# A nanobody against Saprospira LptC

The starting design is a 123-residue nanobody directed at the LPS export ABC transporter periplasmic protein LptC from Saprospira, possibly just one domain of it.

Target sequence: MKYPLFLGLLLLFCACENSMQDVKRFEGMANSSVEEATEVEMLYSDSAVVRMRLQAPLMQEDRDEKEPKRIFPDGVEVEFYGRDKQISSQLTALYAEYSEKKRFIVLQDSVVIHNSQGEQLETEELFWDERKNEIYSDKFVKVTTPTEVMQGYGFRSDIEFKNWEIDSLSGIFESSSLLKNPEF

Starting nanobody: QVQLVESGGGLAKPGGSLRLSCVATGTSFVAVNMGWYRQAPGKDRELVAEIALDGSTDYADSVKGRFTISRDDAKNAVYLQMSDLKSEDTAVYYCNIFALEYVGGRSHLSDYWGQGTRVTVSS

In silico complex, binder last:
């Protein structure tokens, strides 16, 4: 009578509520139209000149959405190019969402931009509006230059991070003193 | 969660005018783009007009010069002033809000749709 005991053990595992919930979650995910791509590269051009290159380890897209968005749950790296075809600035974030139809990007978690002039922005959230050719944040920002560290709330810049402004400046420090006391 | 309340539809004569209104309510969101779509019987939903946060607009060719979109960010409202109405403008008009929404500790991009308001232009 070996098989009845073995069948009894299988029925106990099949009756587990966690297994039933896991099967329902898997079936729900299998029924969604979410598609994934790995090692993604996206290029944006203006007048046949590449202006931006986005790279990401993972992209997700729900094809059942009327206006689907693209999600980058494992982060992005973005290079912005000047007209001389050199990188004018680089951006990293741990999370992003992109609407191609609306031409709008939200970047989140450890957002960092630096430019070729040695300036660096750090914030938790950044918006990229392609139609306005503008990047901005409504959050706390820290901008580090070769001489100063500036902190405040609200930020606006062109996409090359050349012309930027902090809306509500709350502090200015010498960069050398901040290098001695790193922000933690 | 964003909820949309549409109003201002109804019956009009050819050459007449109507003003559609849509008010978005909810917490922790920003309406990035607001717009109006329409669906005539037996046809696909089509864009009528859209207005971005900076005030820039986009219109379907069939309504240019006759319809005007505007937004009021203090009220989270979008309006469609329809003038010189034609029988081909007869449709259900849907409000659309492209929103930045704070959910689960992140900002997410979301589309919201109204239930629709009927516009009928009798010949």
């Amino acid at each position: 009578m070996k098989y009845p005991l073995f069948l009894g053990l299988l029925l106990l595992f099949c009756a587990c509520e966690n297994s039933m919930q896991d099967v329902k979650r898997f079936e729900g995910m299998a029924n969604s139209s979410v598609e994934e791509a790995t090692e993604v590269e996206m290029l944006y051009s203006d007048s046949a000149v590449v202006r931006m290159r986005l790279q990401a380890p993972l992209m997700q897209e729900d094809r059942d959405e009327k206006e689907p968005k693209r999600i980058f749950p494992d982060g992005v790296e973005v290079e912005f190019y000047g007209r001389d075809k050199q990188i004018s600035s680089q951006l990293t974030a741990l999370y992003a969402e992109y609407s191609e139809k609306k031409r709008f990007i939200v970047l989140q978690d450890s957002v960092v931009i630096h430019n070729s002039q040695g300036e660096q922005l750090e914030t938790e959230e950044l918006f990229w509006d392609e139609r306005k050719n503008e990047i901005y944040s409504d959050k706390f920002v820290k901008v580090t230059t070769p001489t100063e560290v500036m902190q405040g709330y609200g930020f606006r810049s062109d996409i090359e991070f050349k012309n930027w402004e902090i809306d509500s400046l709350s502090g200015i420090f010498e960069s050398s003193s901040l290098l001695k006391n790193p922000e933690f | 969660q964003v909820q949309l309340v549409e109003s201002g539809g109804g019956l009009a004569k050819p050459g007449g005018s109507l003003r559609l209104s849509c008010v978005a309510t909810g917490t922790s969101f920003v309406a990035v783009n607001m717009g109006w779509y329409r669906q005539a019987p037996g046809k696909d939903r089509e864009l009528v007009a859209e207005i971005a946060l900076d005030g820039s607009t986009d219109y379907a060719d069939s309504v240019k010069g006759r319809f005007t979109i505007s937004r009021d960010d203090a009220k989270n409202a979008v309006y469609l002033q329809m003038s010189d109405l034609k029988s081909e403008d007869t449709a259900v008009y849907y409000c659309n809000i492209f929103a930045l929404e704070y959910v689960g500790g992140r900002s997410h991009l979301s589309d919201y749709w109204g239930q629709g308001t009927r516009v009928t232009v009798s010949s």

The nanobody rests mainly on the target's β-strands, with CDR3 supplying most of the contacts and CDR1, CDR2 and the framework adding a few. Residues are numbered sequentially along each chain, without an antibody numbering scheme. The structures and binding outcomes described here are all computed predictions, not measurements. Each step is compared with the best design so far.

## Step 1: L53R

Binder Leu53, in CDR2, has no lasting contact with the target. Binding-wise, the L53R variant is predicted to be greatly improved, and it becomes the best design so far.

The arginine forms a salt bridge with target Asp138, while binder Ser56 gains a hydrogen bond to target Lys132 and framework Trp113 packs against target Glu67. A long, positive side chain probably reaches an acidic partner that leucine cannot use.

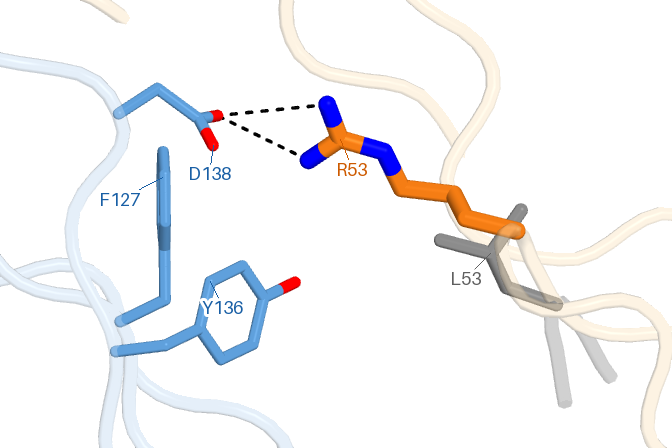
L53R near target Phe127, Tyr136 and Asp138, with the old side chain gray, the new one orange and target residues blue. The close-ups each come from a single predicted structure, whose polar contacts are dashed; the text goes by what most predictions agree on, which may be fewer bonds.

## Step 2: N33D

Binder Asn33, in CDR1, only grazes target Arg131. If N33D is made, the binder is expected to bind about equally well, so the swap is not kept.

The aspartate makes a salt bridge with that arginine. The cost of stripping water from both charges may cancel the attraction.

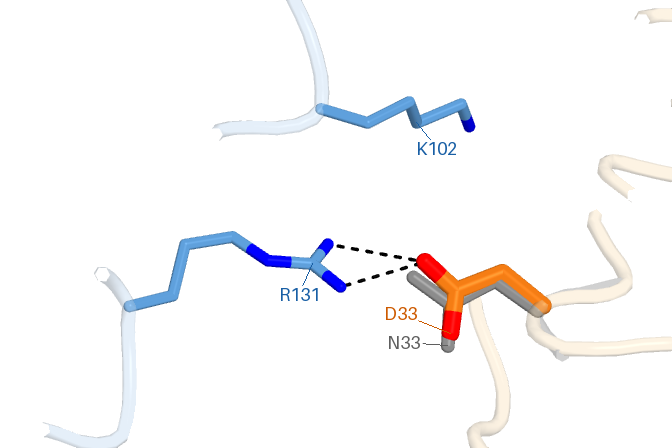
N33D beside target Lys102 and Arg131.

## Step 3: V32N

Binder Val32, in CDR1, lies against target Phe104. The modelled interface after V32N is plausibly less stable, and valine stays.

Asparagine scarcely meets the ring, and binder Ser56 loses its hydrogen bond to target Lys132. A polar amide is probably a poor cover for this aromatic surface.

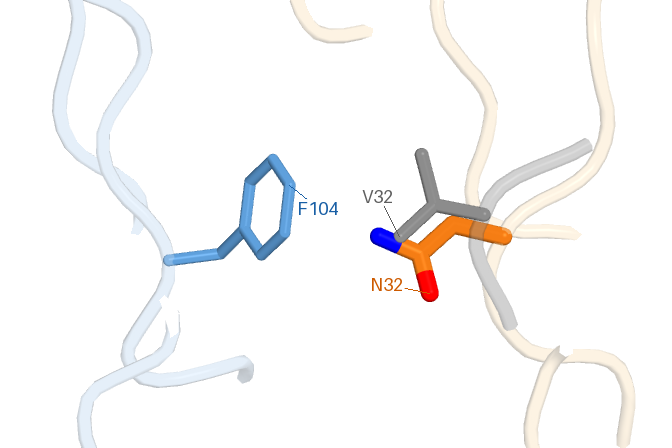
V32N beside target Phe104.

## Step 4: L100V

Binder Leu100, in CDR3, contacts target Val106 and Phe127. Should L100V be adopted, the target is predicted to be held more tightly. The swap joins L53R in the best design so far.

Valine keeps only the Phe127 contact, but nearby binder residues gain: Tyr102 packs against and hydrogen-bonds to target Glu125, and the Gly105 backbone bonds to target Gln108. In the framework, Arg45 no longer lies near the like-charged target Lys66, and Trp113 leaves target Glu67. The smaller side chain may let the loop settle more favorably.

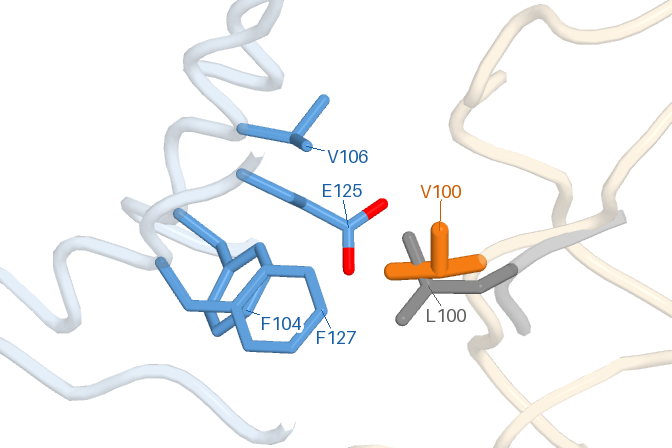
L100V among target Phe104, Val106, Glu125 and Phe127.

## Step 5: S56Q

Binder Ser56, in CDR2, hydrogen-bonds to target Lys132. Predicted binding of the S56Q variant is essentially unchanged, and serine is retained.

Glutamine makes only marginal contact with the lysine, which suggests that this hydrogen bond contributes little by itself.

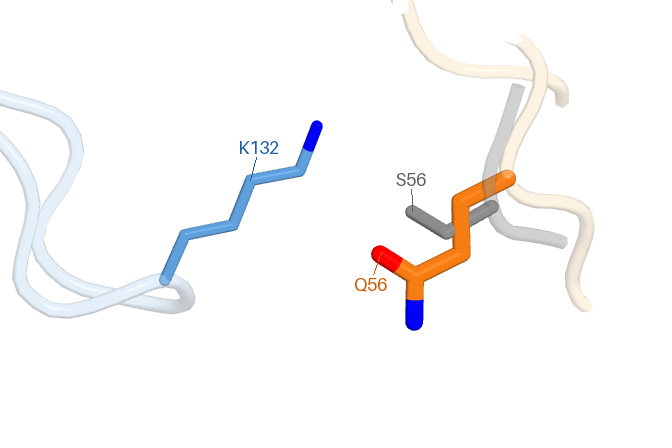
S56Q beside target Lys132.

## Step 6: L109D

Binder Leu109, in CDR3, makes backbone hydrogen bonds to target Lys69 and Glu97 and nestles among target Glu97, Tyr98, Ser99, Phe104 and Val106. With L109D, the binder is expected to bind worse, and the swap is dropped.

The nanobody takes a different pose, in which the aspartate pairs backbone to backbone with target Leu43 and Ser45 and forms a salt bridge with target Arg70. The original site, partly hydrophobic and flanked by a glutamate, probably cannot accommodate a negative charge.

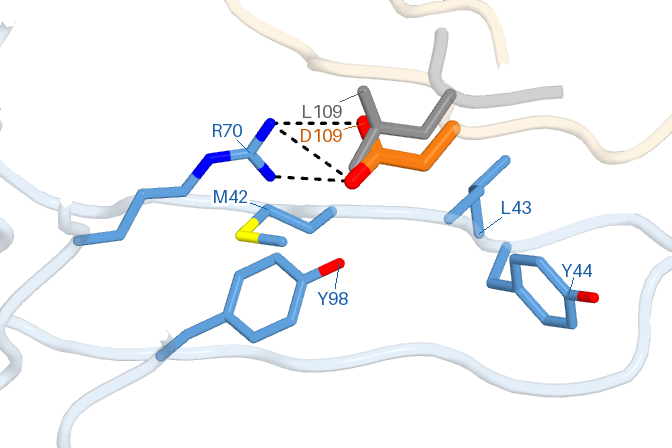
L109D near target Leu43, Arg70 and Tyr98, with the earlier binder overlaid on the variant's pose.

## Step 7: D111E

Binder Asp111, in CDR3, rests against target Glu67. After D111E, the computed interface is plausibly as stable as before, so aspartate remains.

The longer side chain forms a salt bridge with target Lys102 but also lies close to the negative Glu67. Attraction and repulsion may offset each other.

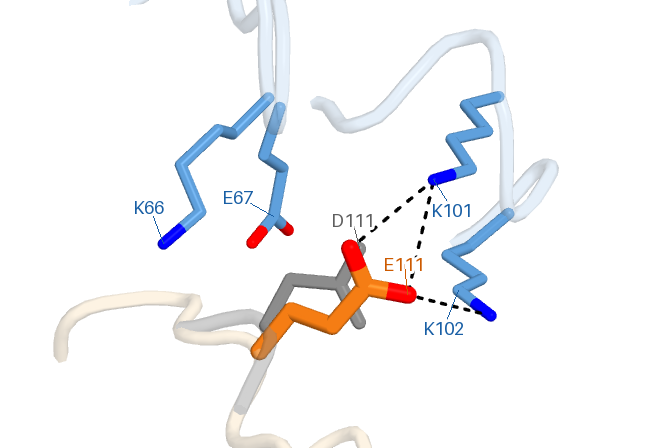
D111E among target Lys66, Glu67, Lys101 and Lys102.

## Step 8: V30H, L109H and D111I

Binder Val30, in CDR1, has no persistent contact, Leu109 occupies its site by target Phe104 and Val106, and Asp111 touches target Glu67. Should all three swaps be adopted, the predicted hold on the target is far weaker. None is kept.

The pose changes, and His30 finds no stable partner. His109 lies against target Met42, Tyr44 and Tyr98, and Ile111 against target Tyr44, Asp46, Arg103 and Glu130, with both making backbone bonds around target Ser45. Losing Leu109 is a reasonable suspect given step 6, but the three effects cannot be separated.

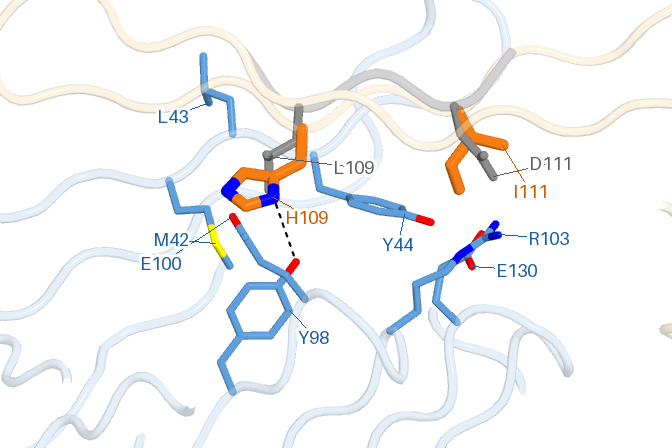
L109H and D111I near target Met42, Tyr44, Tyr98 and Arg103, with the earlier binder overlaid on the variant's pose.

## Step 9: D54G

Binder Asp54, in CDR2, forms a salt bridge with target Lys132. The D54G variant is predicted to have impaired binding and is set aside.

Glycine makes no lasting contact. Binder Ser56 also loses its bond to the lysine, although binder Ser107 gains packing against target Val106. Since the Ser56 bond seems dispensable in step 5, the missing charge pair is the likelier cause, perhaps along with a more flexible loop.

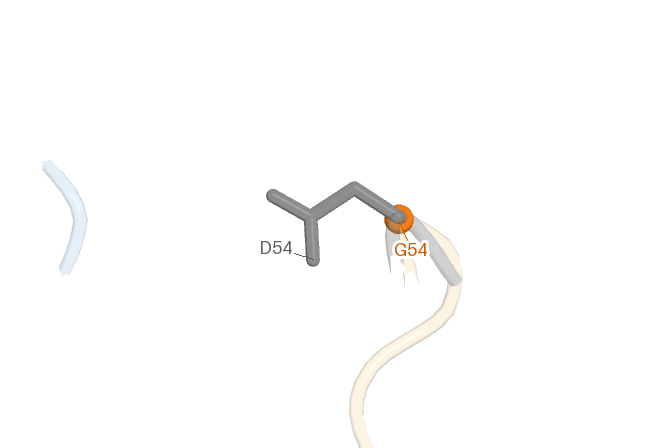
D54G with the earlier binder overlaid on the variant's pose and no target residue near enough to draw.

## Step 10: G105H

Binder Gly105, in CDR3, hydrogen-bonds through its backbone to target Gln108. If G105H is made, modelled binding is about equally good, and glycine stays.

Histidine preserves that bond and adds no contact, so the backbone appears to do the work here.

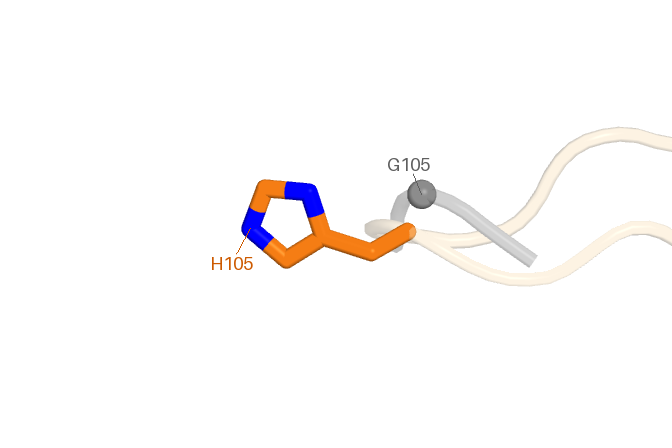
G105H, with no target residue near enough to draw.

## Step 11: N33E

Binder Asn33 still just brushes target Arg131. The predicted interface after N33E is about as stable as before, and the swap is not carried forward.

Glutamate forms salt bridges with both target Lys102 and Arg131. As with aspartate, the new pairing may only repay the cost of desolvation.

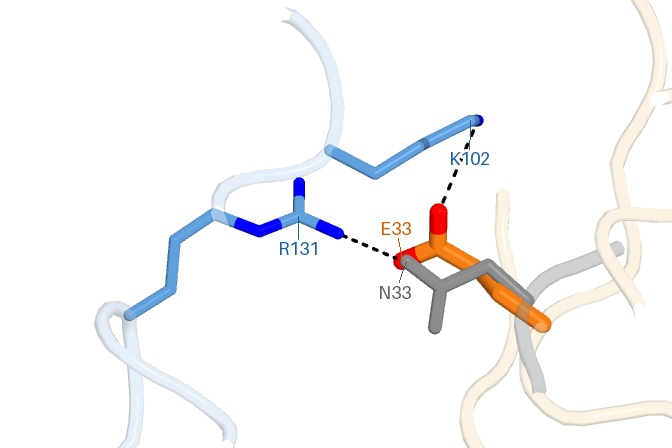
N33E beside target Lys102 and Arg131.

## Step 12: N96D

Binder Asn96, at the base of CDR3, hydrogen-bonds to target Lys102. Should N96D be adopted, the target is expected to be held about equally tightly, so asparagine remains.

The hydrogen bond becomes a salt bridge, while binder Arg106 loses a hydrogen bond to target Gln108. A neutral partner seems to serve this lysine as well as a charged one.

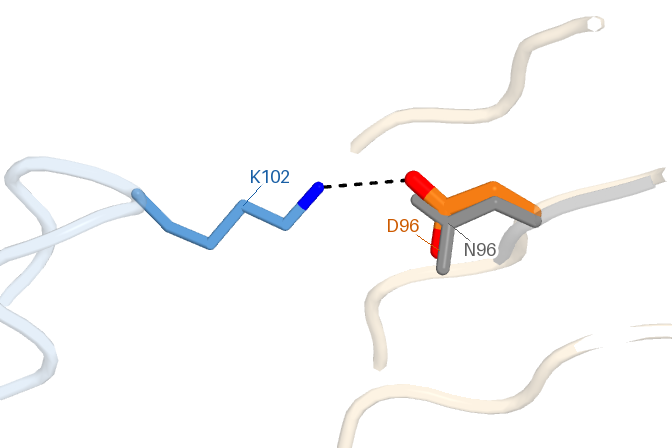
N96D beside target Lys102.

## Step 13: E50L, V100K and L109I

Binder Glu50, in CDR2, now forms a salt bridge with target Arg131. Val100 touches target Phe127, and Leu109 sits by target Phe104 and Val106. Binding-wise, the triple variant is predicted to be severely impaired, and it is discarded.

No reliable pose emerges, so its contacts cannot be read. Removing a charge pair, placing a charge at a hydrophobic contact and reshaping residue 109 could each contribute.

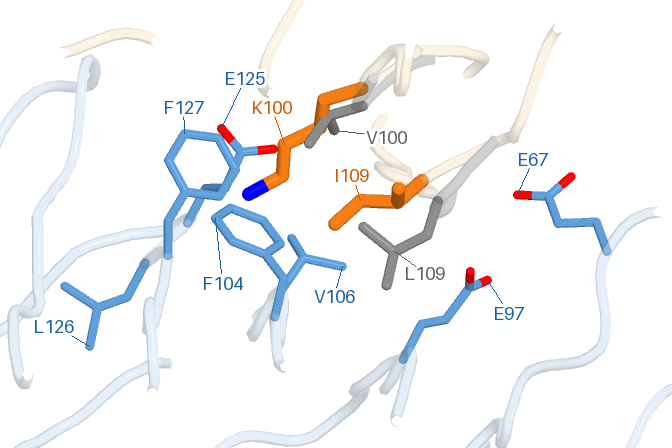
L109I and V100K near target Glu97, Phe104, Val106 and Phe127, with the variant overlaid on the earlier design's pose.

## Step 14: R106M

Binder Arg106, in CDR3, lies along target Tyr95, hydrogen-bonds to target Gln108 and forms a salt bridge with target Asp109. With R106M, the binder is expected to bind about equally well, and arginine is retained.

Methionine gives up both polar bonds but packs against Tyr95 and Gln108. A long side chain covering this surface may matter more than its charge.

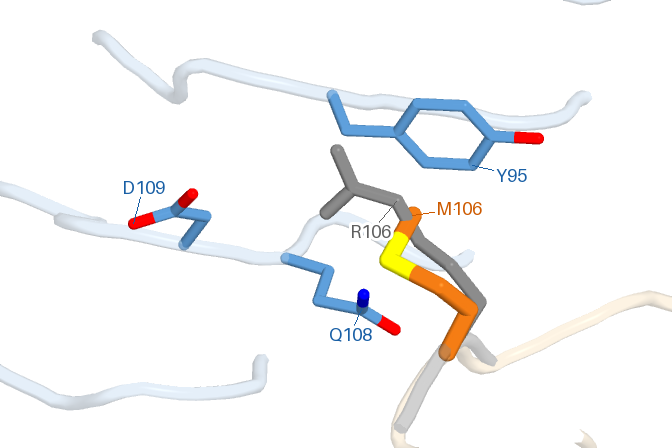
R106M beside target Tyr95, Gln108 and Asp109.

## Step 15: F98P

Binder Phe98, in CDR3, presses against target Ser99, Lys102 and Phe104. The modelled interface after F98P is plausibly far less stable, so phenylalanine stays.

Proline reaches only Lys102, and binder Leu109 also loses contact with target Ser99. The swap removes aromatic packing and may distort the loop's backbone as well.

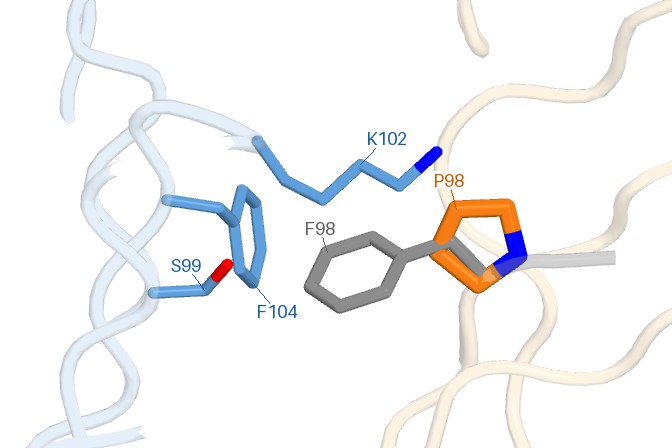
F98P beside target Ser99, Lys102 and Phe104.

## Step 16: V30I, V32I and S107A

Binder Val30 has no regular partner, and Val32 touches target Phe104. Ser107, in CDR3, hydrogen-bonds to target Gln108 and Glu125, with a further backbone bond to Gln108. Should these swaps be adopted, the target is predicted to be held more tightly. All three enter the best design so far.

Ile30 reaches target Phe127, and Ile32 maintains the Phe104 contact. Ala107 keeps the backbone bond and trades the side-chain bonds for packing against target Val106. Fuller hydrophobic coverage is a likely explanation, though no single swap can be credited.

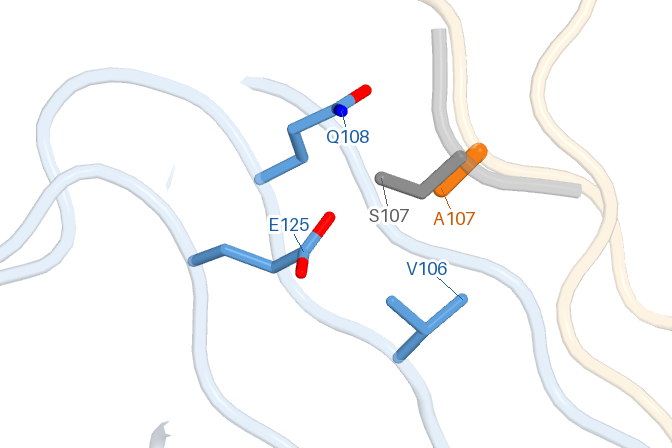
S107A beside target Val106, Gln108 and Glu125.

## Step 17: Y102H

Binder Tyr102, in CDR3, packs against and hydrogen-bonds to target Glu125. Computed binding of the Y102H variant is about unchanged, and tyrosine remains.

Histidine keeps the hydrogen bond without the packing, suggesting that either polar ring is adequate.

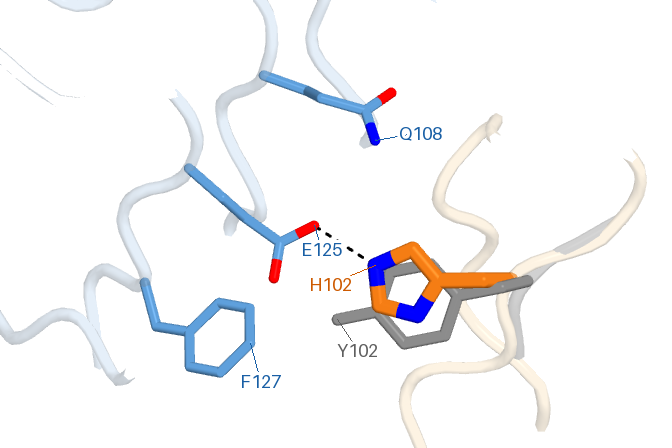
Y102H near target Gln108, Glu125 and Phe127.

## Step 18: F98W

Binder Phe98 still contacts target Ser99, Lys102 and Phe104. If F98W is made, the binder is predicted to bind worse, and the swap is not kept.

Tryptophan retains Lys102 and Phe104 but misses Ser99. Target Lys102 also loses its hydrogen bond with binder Asn96 and the salt bridge it now has with binder Asp111. The larger ring may disturb this network, and together with step 15 it points to a site that closely fits phenylalanine.

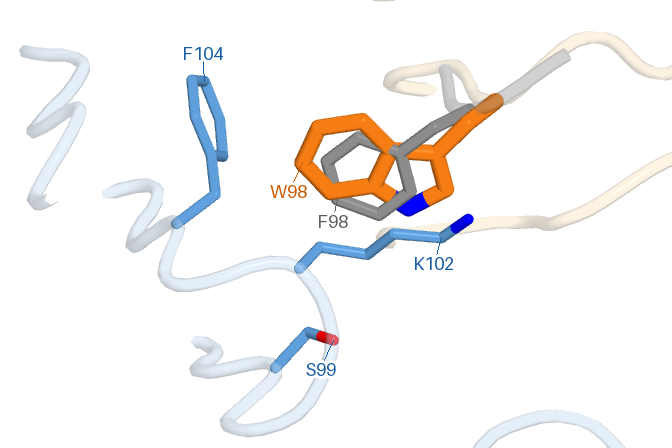
F98W beside target Ser99, Lys102 and Phe104.

## The final design

The best design overall comes from step 16 and carries V30I, V32I, L53R, L100V and S107A. It is predicted to bind far better than the starting nanobody, with a confidently modelled interface.

Final nanobody: QVQLVESGGGLAKPGGSLRLSCVATGTSFIAINMGWYRQAPGKDRELVAEIARDGSTDYADSVKGRFTISRDDAKNAVYLQMSDLKSEDTAVYYCNIFAVEYVGGRAHLSDYWGQGTRVTVSS

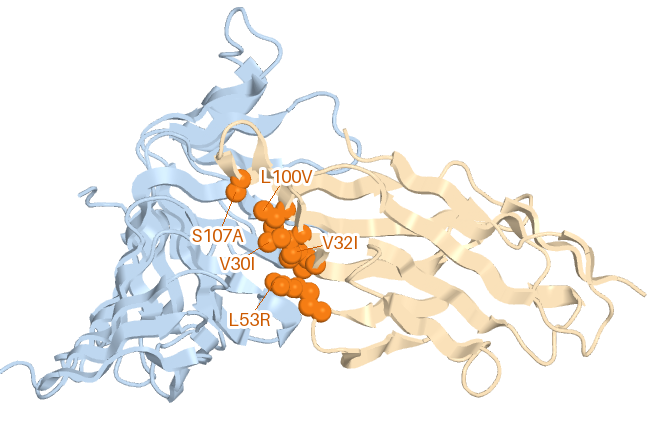
The whole final complex, with the target pale blue, the binder pale orange and side chains that differ from the start as orange spheres.

## What this target wants from a binder

The predictions favor well-fitted hydrophobic side chains over target Phe104, Val106 and Phe127. On the binder, that means phenylalanine at 98, leucine at 109, valine rather than leucine at 100, and an aliphatic residue at 32. Isoleucines at 30 and 32 and alanine at 107 are favored as a group.

Around this core, they favor a positive residue at binder position 53 facing target Asp138 and a negative one at 54 facing target Lys132. CDR3 backbone bonds to target Lys69, Glu97 and Gln108 persist in the final design, as does the salt bridge from binder Glu50 to target Arg131, whose value is not tested alone.

Binder positions 33, 56, 96, 102, 105, 106 and 111 tolerate the single swaps tried, and added salt bridges there bring no predicted gain. The models argue against a polar residue at 32, a negative charge at 109, glycine at 54, and proline or tryptophan at 98. Every variant that replaces Leu109 also changes or loses the predicted pose, so that residue is best left in place.